The target is an 8-oxo-dGTP diphosphatase from an unclassified member of the Acidobacteriota, a type of enzyme that clears away oxidized nucleotides. Its binding site combines a helical region near the C-terminus with neighboring loops and strands, offering both nonpolar and charged side chains.

Target sequence: MVIDVVAAVIRRDGKILITQRLDDVDLARLWEFPGGKVEAGESFEVALQREILEELGVEIRIHEEFFTTEHDYITKSVRLHFYVCTILRGEPAPLAVADLRWIRPDELWNFEFPPADADLIARLARDVR

The starting binder is a 63-residue minibinder that meets this site with its first helix, third helix and C-terminal tail.

Starting sequence: DYAKEVLRKAVVAGYMEARRRGLPATFENVRPFIEEFRKENGFPPLDPEDAEDAFLKYLDSPR

This is the structural model for those sequences.
């Protein structure tokens, strides 16, 4: 079973926005790139705009530059679609996330992420060296 | 519980360090960095079986 997830690499002033998950009773609160599952009948662009508005309260411009990866869990596979984005309107606020931070790409390794994000992090951190 | 939280943090830190170095994300590659994190933070020795179980649980953590 493969689930499509969209996520935004939101860039501003040389930094990338990351968000912290709400409390997880089994794990420390991990950081992630904001986004979520694509719903039935929903395009990737519509799903991403919906998730970003819900989580951060902003409207984004989605650029065609993207990175796609897969991560296999025991019961399912997730196909992660990452899009480079900029903010079109509004200022991000933690509406459905525990925290948010603007960080430089070379700082990504200093944060705890789910294993599925590691390939993107490696690419983002490498591109700024 | 505190011991489980320490183990989880060590596993995640070790995983991120192995990946930062470009190593395959196997327990064998991650384990030295779990130990390094433990020592740096003054935590007691970790049971190897518990560390591997926590590592596998982390790998199955949903995004």
């Amino acid at each position: 079973m493969v689930i499509d997830v969209v996520a935004a690499v939101i860039r501003r002033d040389g930094k990338i926005l990351i968000t912290q998950r709400l409390d997880d009773v089994d794990l420390a609160r991990l950081w992630e790139f904001p986004g979520g599952k694509v719903e039935a009948g929903e395009s990737f662009e519509v799903a991403l705009q919906r998730e970003i508005l819900e989580e951060l309260g902003v409207e984004i411009r989605i650029h065609e530059e993207f990175f796609t990866t897969e991560h296999d869990y025991i019961t399912k596979s997730v196909r992660l679609h990452f899009y480079v984005c900029t903010i079109l309107r509004g200022e991000p606020a933690p509406l459905a996330v525990a925290d948010l931070r603007w960080i430089r790409p070379d700082e990504l390794w200093n944060f705890e992420f789910p294993p599925a994000d590691a390939d993107l992090i490696a690419r983002l951190a490498r591109d700024v060296r | 519980d505190y011991a489980k939280e320490v183990l989880r943090k060590a596993v995640v830190a070790g995983y991120m360090e192995a990946r930062r170095r470009g190593l395959p994300a196997t327990f064998e590659n991650v384990r030295p960095f779990i130990e390094e994190f433990r020592k740096e933070n003054g935590f007691p020795p970790l049971d190897p079986e518990d560390a591997e179980d926590a590592f596998l649980k982390y790998l199955d953590s949903p995004r």

All structures and binding effects described here are computed, not measured. Each step mutates the current lead, the best binder so far, which is initially the starting design.

## Step 1: Met16Phe, Tyr58Leu, Arg63Lys

Met16, in the first helix, touches target Trp109 and Phe113. Tyr58, in the third, lies against target Pro114 and Pro115 and hydrogen-bonds to the Phe113 backbone. The terminal Arg63 makes several contacts, including a salt bridge to target Asp117.

Predicted affinity declines steeply from the current lead. No reliable binding arrangement emerges. Lysine keeps arginine's charge but offers fewer hydrogen bonds, though any of the three mutations could be responsible.

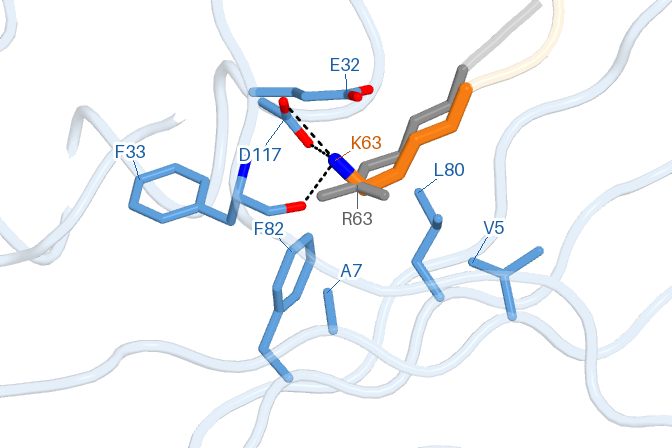
Arg63Lys near target Glu32, Phe33, Leu80 and Asp117, with the old side chain gray, the new one orange and target residues blue. These views use one predicted model apiece and draw its polar contacts as dashes; the discussion ignores those that don't recur across predictions.

## Step 2: Tyr58Val, Ser61Gly

Tyr58 covers the target's proline pair, while Ser61, in the tail, hydrogen-bonds through its backbone to target Tyr73.

Following these mutations, predicted binding is greatly reduced. The binder's placement becomes uncertain. Valine may cover the prolines poorly, and glycine may loosen the tail.

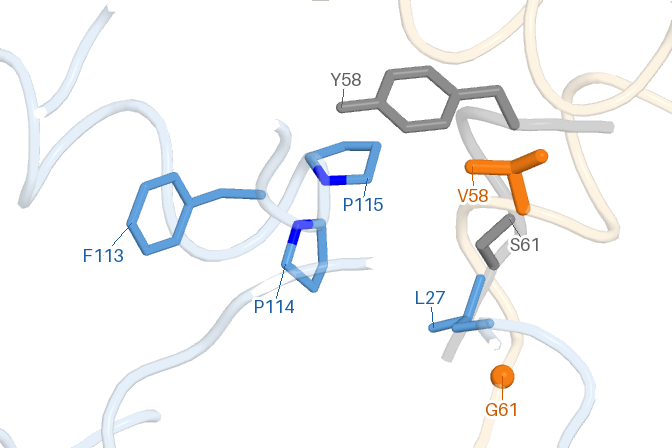
Tyr58Val and Ser61Gly beside target Leu27, Phe113, Pro114 and Pro115.

## Step 3: Arg8His, Pro62Gln

Arg8, in the first helix, rests on target Leu27 and forms a salt bridge with Glu112. The backbone of the tail's Pro62 hydrogen-bonds to target Arg21.

The bottom line is much poorer predicted binding. No dependable complex is found. Histidine, shorter and mostly neutral, probably cannot sustain the salt bridge, and glutamine lacks proline's rigidity.

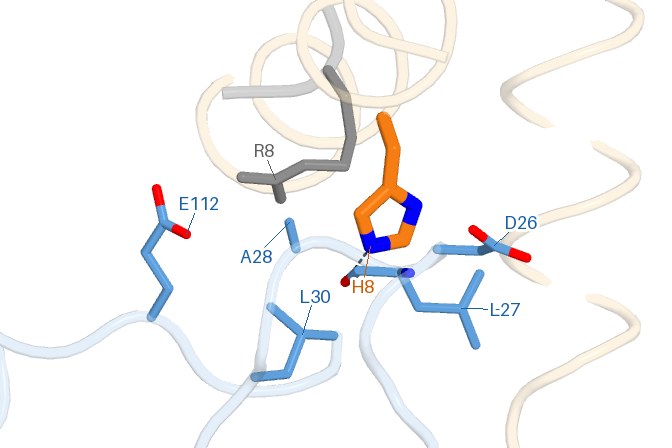
Arg8His near target Asp26, Leu27 and Glu112.

## Step 4: Tyr15Phe, Met16Arg, Ser61Ala

Tyr15, in the first helix, touches target Pro115 and Ala118. Met16 lies against the target's aromatic pair, Trp109 and Phe113, and Ser61 bonds to its Tyr73.

Computed affinity falls far below the current lead's. The binder finds no clear position. A charge in methionine's nonpolar niche may be costly, although two hydroxyls disappear as well.

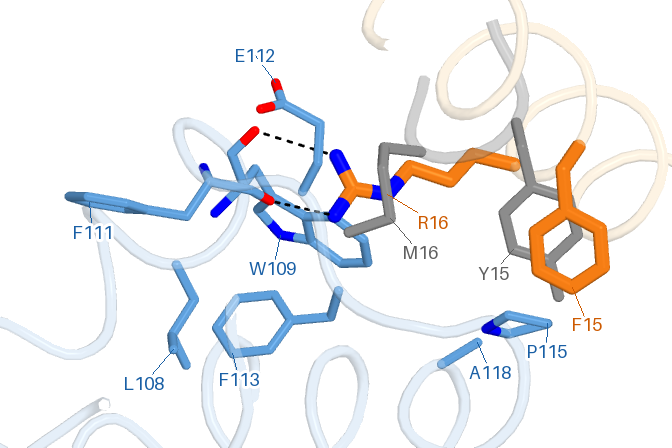
Met16Arg and Tyr15Phe near target Trp109, Phe113, Pro115 and Ala118.

## Step 5: Arg20Phe, Leu59Ala, Asp60Asn

Arg20, in the first helix, touches only target Trp109. In the third helix, Leu59 meets target Pro115 and makes a backbone hydrogen bond to His71, while Asp60 touches target Tyr73 and Ile74 and bonds to the latter's backbone.

With these mutations, predicted binding is enhanced, and all three enter the current lead. Phe20 reaches target Trp109, Ala122, Arg126 and Arg129, and binder Glu17 gains a salt bridge to Arg129. Ala59 keeps only its backbone bond, and Asn60 only its contact with target Ile74. A neutral ring plausibly suits the arginine-flanked patch better than another positive charge, but its contribution is not isolated.

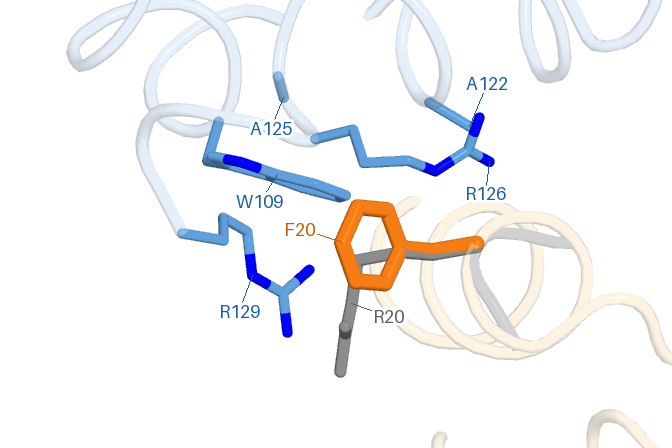
Arg20Phe among target Trp109, Ala122, Arg126 and Arg129, with the old binder laid onto the new pose.

## Step 6: Tyr15Trp, Ala59Leu

Tyr15 sits against target Pro115 and Ala118, and Ala59 bonds through its backbone to target His71.

The net result is much weaker modelled binding. Trp15 keeps tyrosine's contacts, reaches target His71 and hydrogen-bonds to the Pro115 backbone. Leu59 keeps the backbone bond, while binder Arg63 loses touch with target Ala116. These contacts do not readily explain the drop.

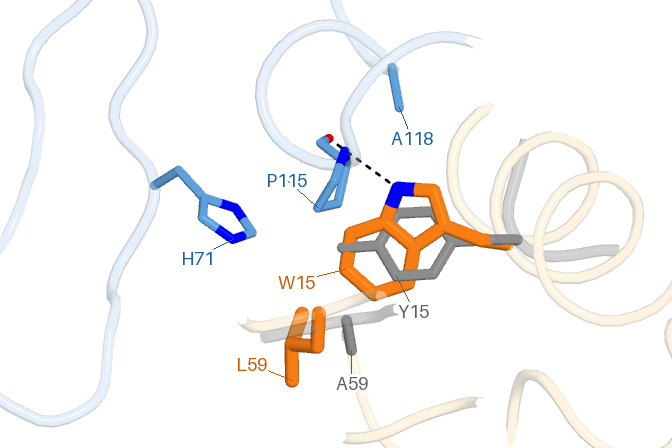
Tyr15Trp and Ala59Leu beside target His71, Pro115 and Ala118.

## Step 7: Lys9Arg, Val12Ile

Both first-helix residues face target Glu112, Lys9 forming a salt bridge and Val12 resting against it.

Predicted affinity improves over the current lead, and both mutations are kept. Arg9 only grazes target Glu112, Ile12 maintains its contact, and binder Glu5 gains a salt bridge to target Arg29. Isoleucine's extra carbon may fill the space better, though the pair's effects cannot be separated.

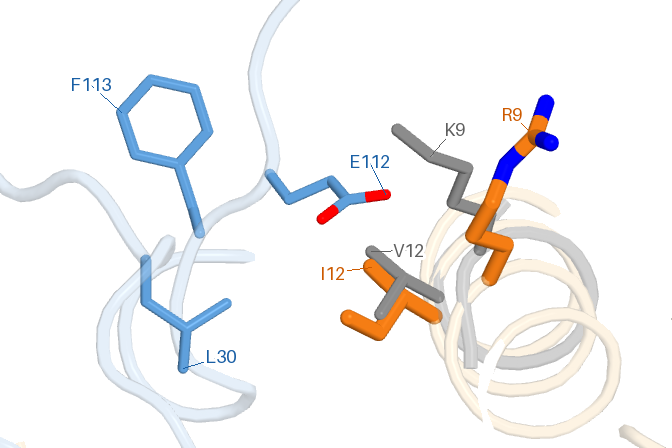
Val12Ile and Lys9Arg near target Leu30, Glu112 and Phe113.

## Step 8: Lys57Arg, Tyr58Ile

Lys57, in the third helix, forms a salt bridge with target Asp26, and Tyr58 covers the target's prolines.

After these mutations, predicted binding is sharply reduced. The complex cannot be modelled reliably. Since position 57 keeps its charge, suspicion falls on losing the flat ring at 58, as in steps 1 and 2.

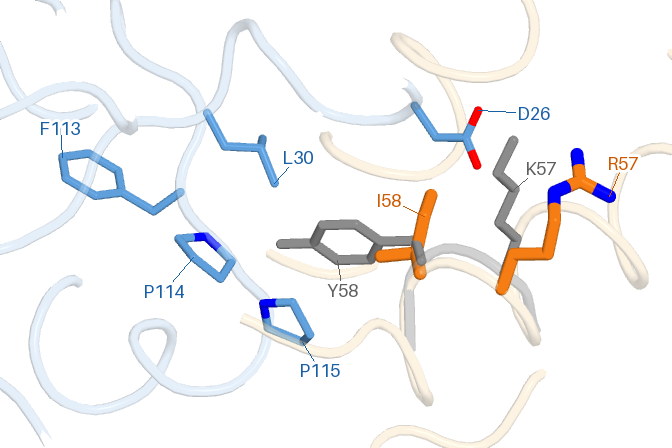
Tyr58Ile and Lys57Arg near target Asp26, Pro114 and Pro115, with the variant laid onto the earlier design's pose.

## Step 9: Tyr15Phe, Met16Arg

Tyr15 touches target Pro115 and Ala118, while Met16 now contacts target Trp109, Phe113 and Ala118.

The upshot is far poorer computed binding. Again the binder has no convincing placement. This pair from step 4 is thus damaging even with Ser61 intact, perhaps through burial of arginine's charge.

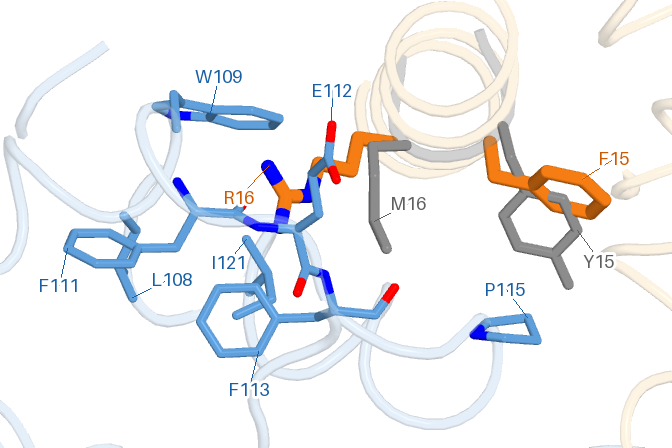
Met16Arg and Tyr15Phe near target Trp109, Phe113 and Pro115, with the variant laid onto the earlier design's pose.

## Step 10: Ile12Tyr, Ala59Arg, Asn60Phe

Ile12 touches target Glu112, Ala59 bonds to target His71, and Asn60 rests against target Ile74.

Expected affinity drops far below the current lead's. No trustworthy arrangement results. All three replacements are bulkier, so crowding is a possible cause.

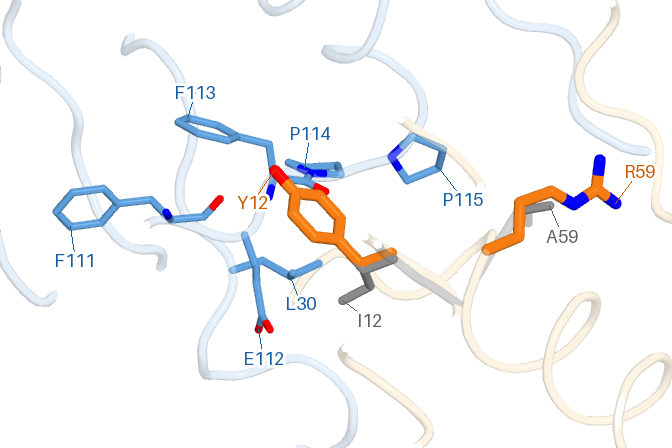
Ile12Tyr and Ala59Arg near target Glu112, Phe113 and Pro115, with the variant laid onto the earlier design's pose.

## Step 11: Tyr15Glu, Arg19Thr, Arg63Leu

Tyr15 and its helix neighbor Arg19 both touch target Ala118. Arg19 forms a salt bridge with target Asp119, as Arg63 does with target Asp117.

Following these mutations, modelled binding is greatly reduced. The binding geometry is left unresolved. Removing two positive charges and adding a negative one probably clashes with this acidic stretch.

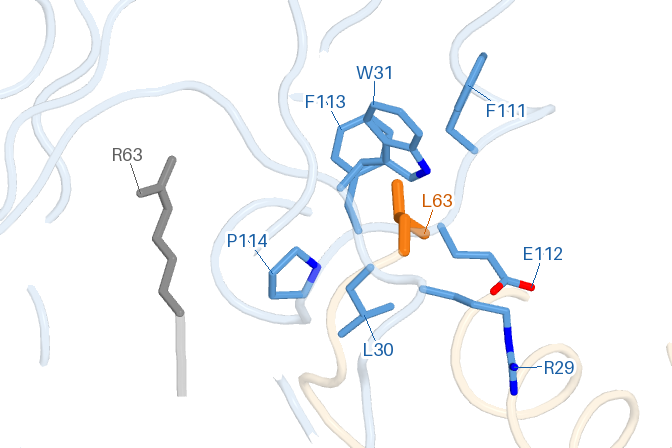
Arg63Leu with target Leu30, Trp31, Glu112 and Phe113, the variant laid onto the earlier design's pose.

## Step 12: Ile12Val, Arg19Tyr, Phe20Trp

Ile12 meets target Glu112, Arg19 pairs with target Asp119, and Phe20 spans the patch from target Trp109 to Arg129.

Overall, predicted binding is much poorer. Val12 still touches target Glu112, and Tyr19 trades the salt bridge for a hydrogen bond. Trp20 gains target Ile121 and a bond to the Ala118 backbone but loses Arg126 and Arg129. Binder Tyr15 and Met16 lose target Ala118 and Trp109, respectively, suggesting that the larger rings unsettle the helix.

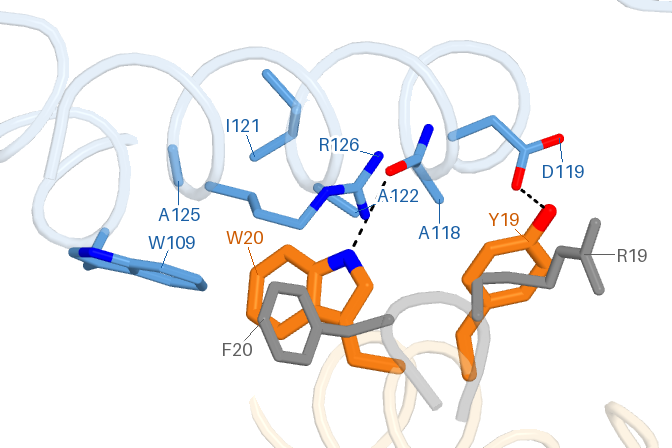
Phe20Trp and Arg19Tyr near target Trp109, Ala118, Asp119 and Ile121.

## Step 13: Ile12Arg, Tyr15Asn, Phe20Leu

Along the first helix, Ile12 touches target Glu112, Tyr15 target Pro115 and Ala118, and Phe20 the target's Trp109 patch.

Predicted affinity declines heavily from the current lead. The model offers no firm placement. Losing two aromatic rings may strip away too much nonpolar contact.

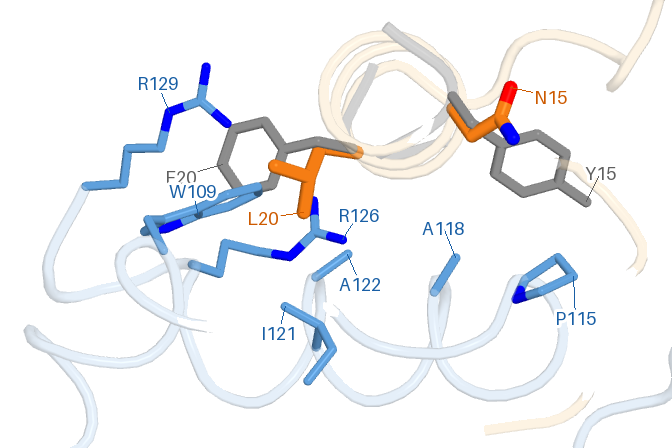
Phe20Leu and Tyr15Asn near target Trp109, Pro115 and Ala122, with the variant laid onto the earlier design's pose.

## Step 14: Tyr15Pro, Glu17Arg, Pro62Phe

Tyr15 lies against target Pro115 and Ala118, Glu17 pairs with target Arg129, and Pro62 bonds to target Arg21.

With these mutations, computed binding is severely reduced. No credible complex emerges. Proline may break the first helix, and the reversed charge at 17 could repel target Arg129.

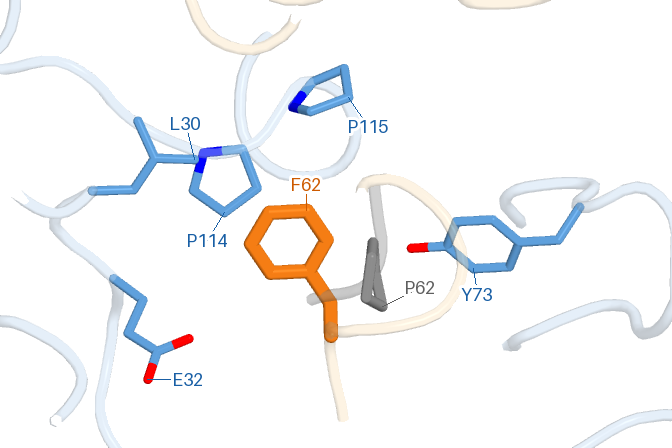
Pro62Phe near target Leu30, Glu32, Tyr73 and Pro115.

## Step 15: Phe33Leu, Tyr58Phe, Ser61Thr

Binder Phe33, in the second helix, has no lasting target contact. Tyr58 covers the target's prolines and bonds to its Phe113 backbone, while Ser61 touches target Leu27 and bonds to Tyr73.

The bottom line is improved predicted binding, and all three mutations join the current lead. Phe58 still covers the prolines without the hydrogen bond, suggesting that the ring matters more than the hydroxyl. Thr61 keeps only the backbone bond, and Leu33 stays outside the interface. The contacts do not explain the gain.

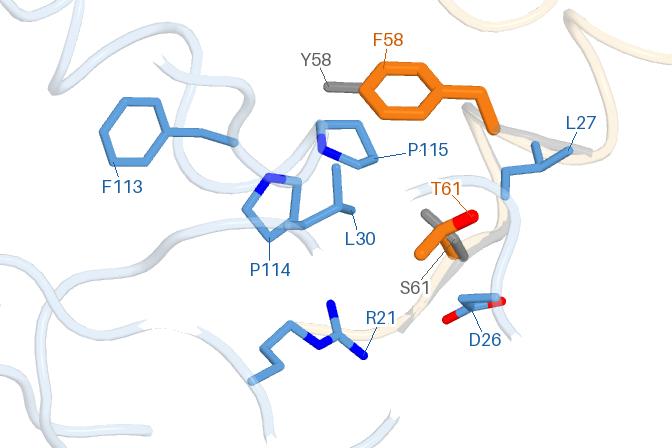
Tyr58Phe and Ser61Thr near target Leu27, Phe113, Pro114 and Pro115.

## Step 16: Lys57Gln, Thr61Glu

Lys57 now leans against target Leu27, and Thr61 bonds to target Tyr73.

Modelled affinity declines from the current lead. Gln57 makes no steady contact. Glu61 keeps the backbone bond, touches target Leu30 and Pro115 and pairs with Arg21, but also approaches target Asp23. That repulsion, or the loss of lysine's contact, may outweigh the gains.

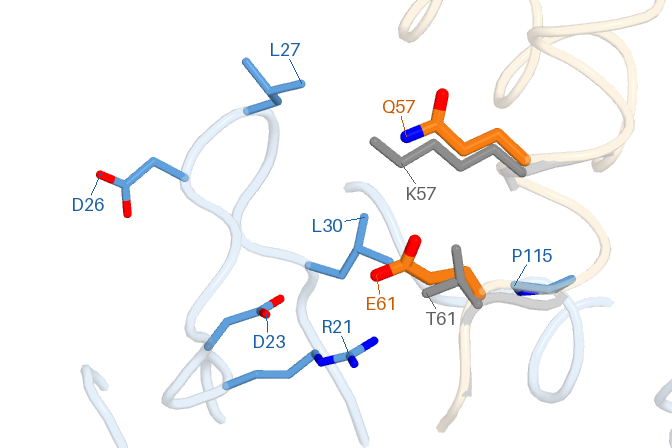
Thr61Glu and Lys57Gln near target Arg21, Asp23, Leu27 and Leu30.

## Step 17: Thr61Leu, Pro62Val

Thr61 and Pro62 make backbone hydrogen bonds to target Tyr73 and Arg21, respectively.

Following these mutations, predicted binding is greatly reduced. Neither new residue holds a steady target contact. Side chains can shape the backbone, and these may disfavor the tail conformation that both bonds require.

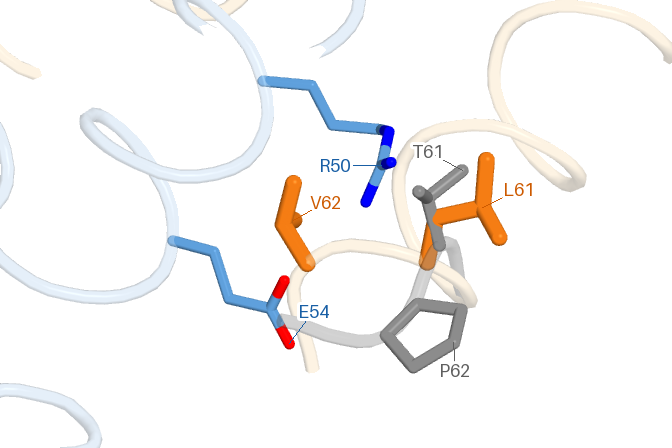
Thr61Leu and Pro62Val with target Arg50 and Glu54, the old binder laid onto the new pose.

## The final design and its target

The best design is the one from step 15, carrying Lys9Arg, Val12Ile, Arg20Phe, Phe33Leu, Tyr58Phe, Leu59Ala, Asp60Asn and Ser61Thr. It is predicted to bind far better than the start, with a confidently modelled interface.

Final sequence: DYAKEVLRRAVIAGYMEARFRGLPATFENVRPLIEEFRKENGFPPLDPEDAEDAFLKFANTPR

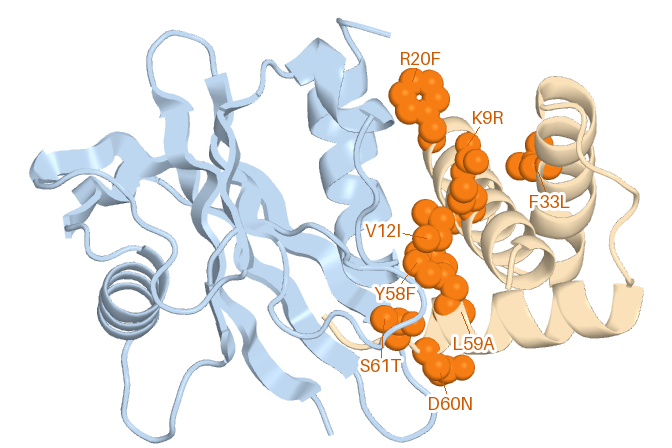
The final complex, with the target pale blue, the binder pale orange and side chains that differ from the start as orange spheres.

Because mutations come in groups, preferences at single positions remain inferences. The predictions favor a largely nonpolar face on the binder's first helix: isoleucine at 12, tyrosine at 15 against target Pro115, methionine at 16 against target Trp109 and Phe113, and phenylalanine at 20 between target Trp109 and Arg129. Around it they favor complementary charges, with binder Arg8, Glu17, Arg19 and Arg63 meeting target Glu112, Arg129, Asp119 and Asp117, respectively.

In the third helix and tail, they favor Lys57, an aromatic ring at 58 over the target's prolines, and compact residues at 59 to 61 followed by Pro62, preserving backbone bonds to target His71, Tyr73 and Arg21. They disfavor designs with aliphatic residues at 58, arginine at 16, tryptophan at 15 or 20, or replacements for Pro62 and the salt-bridging arginines.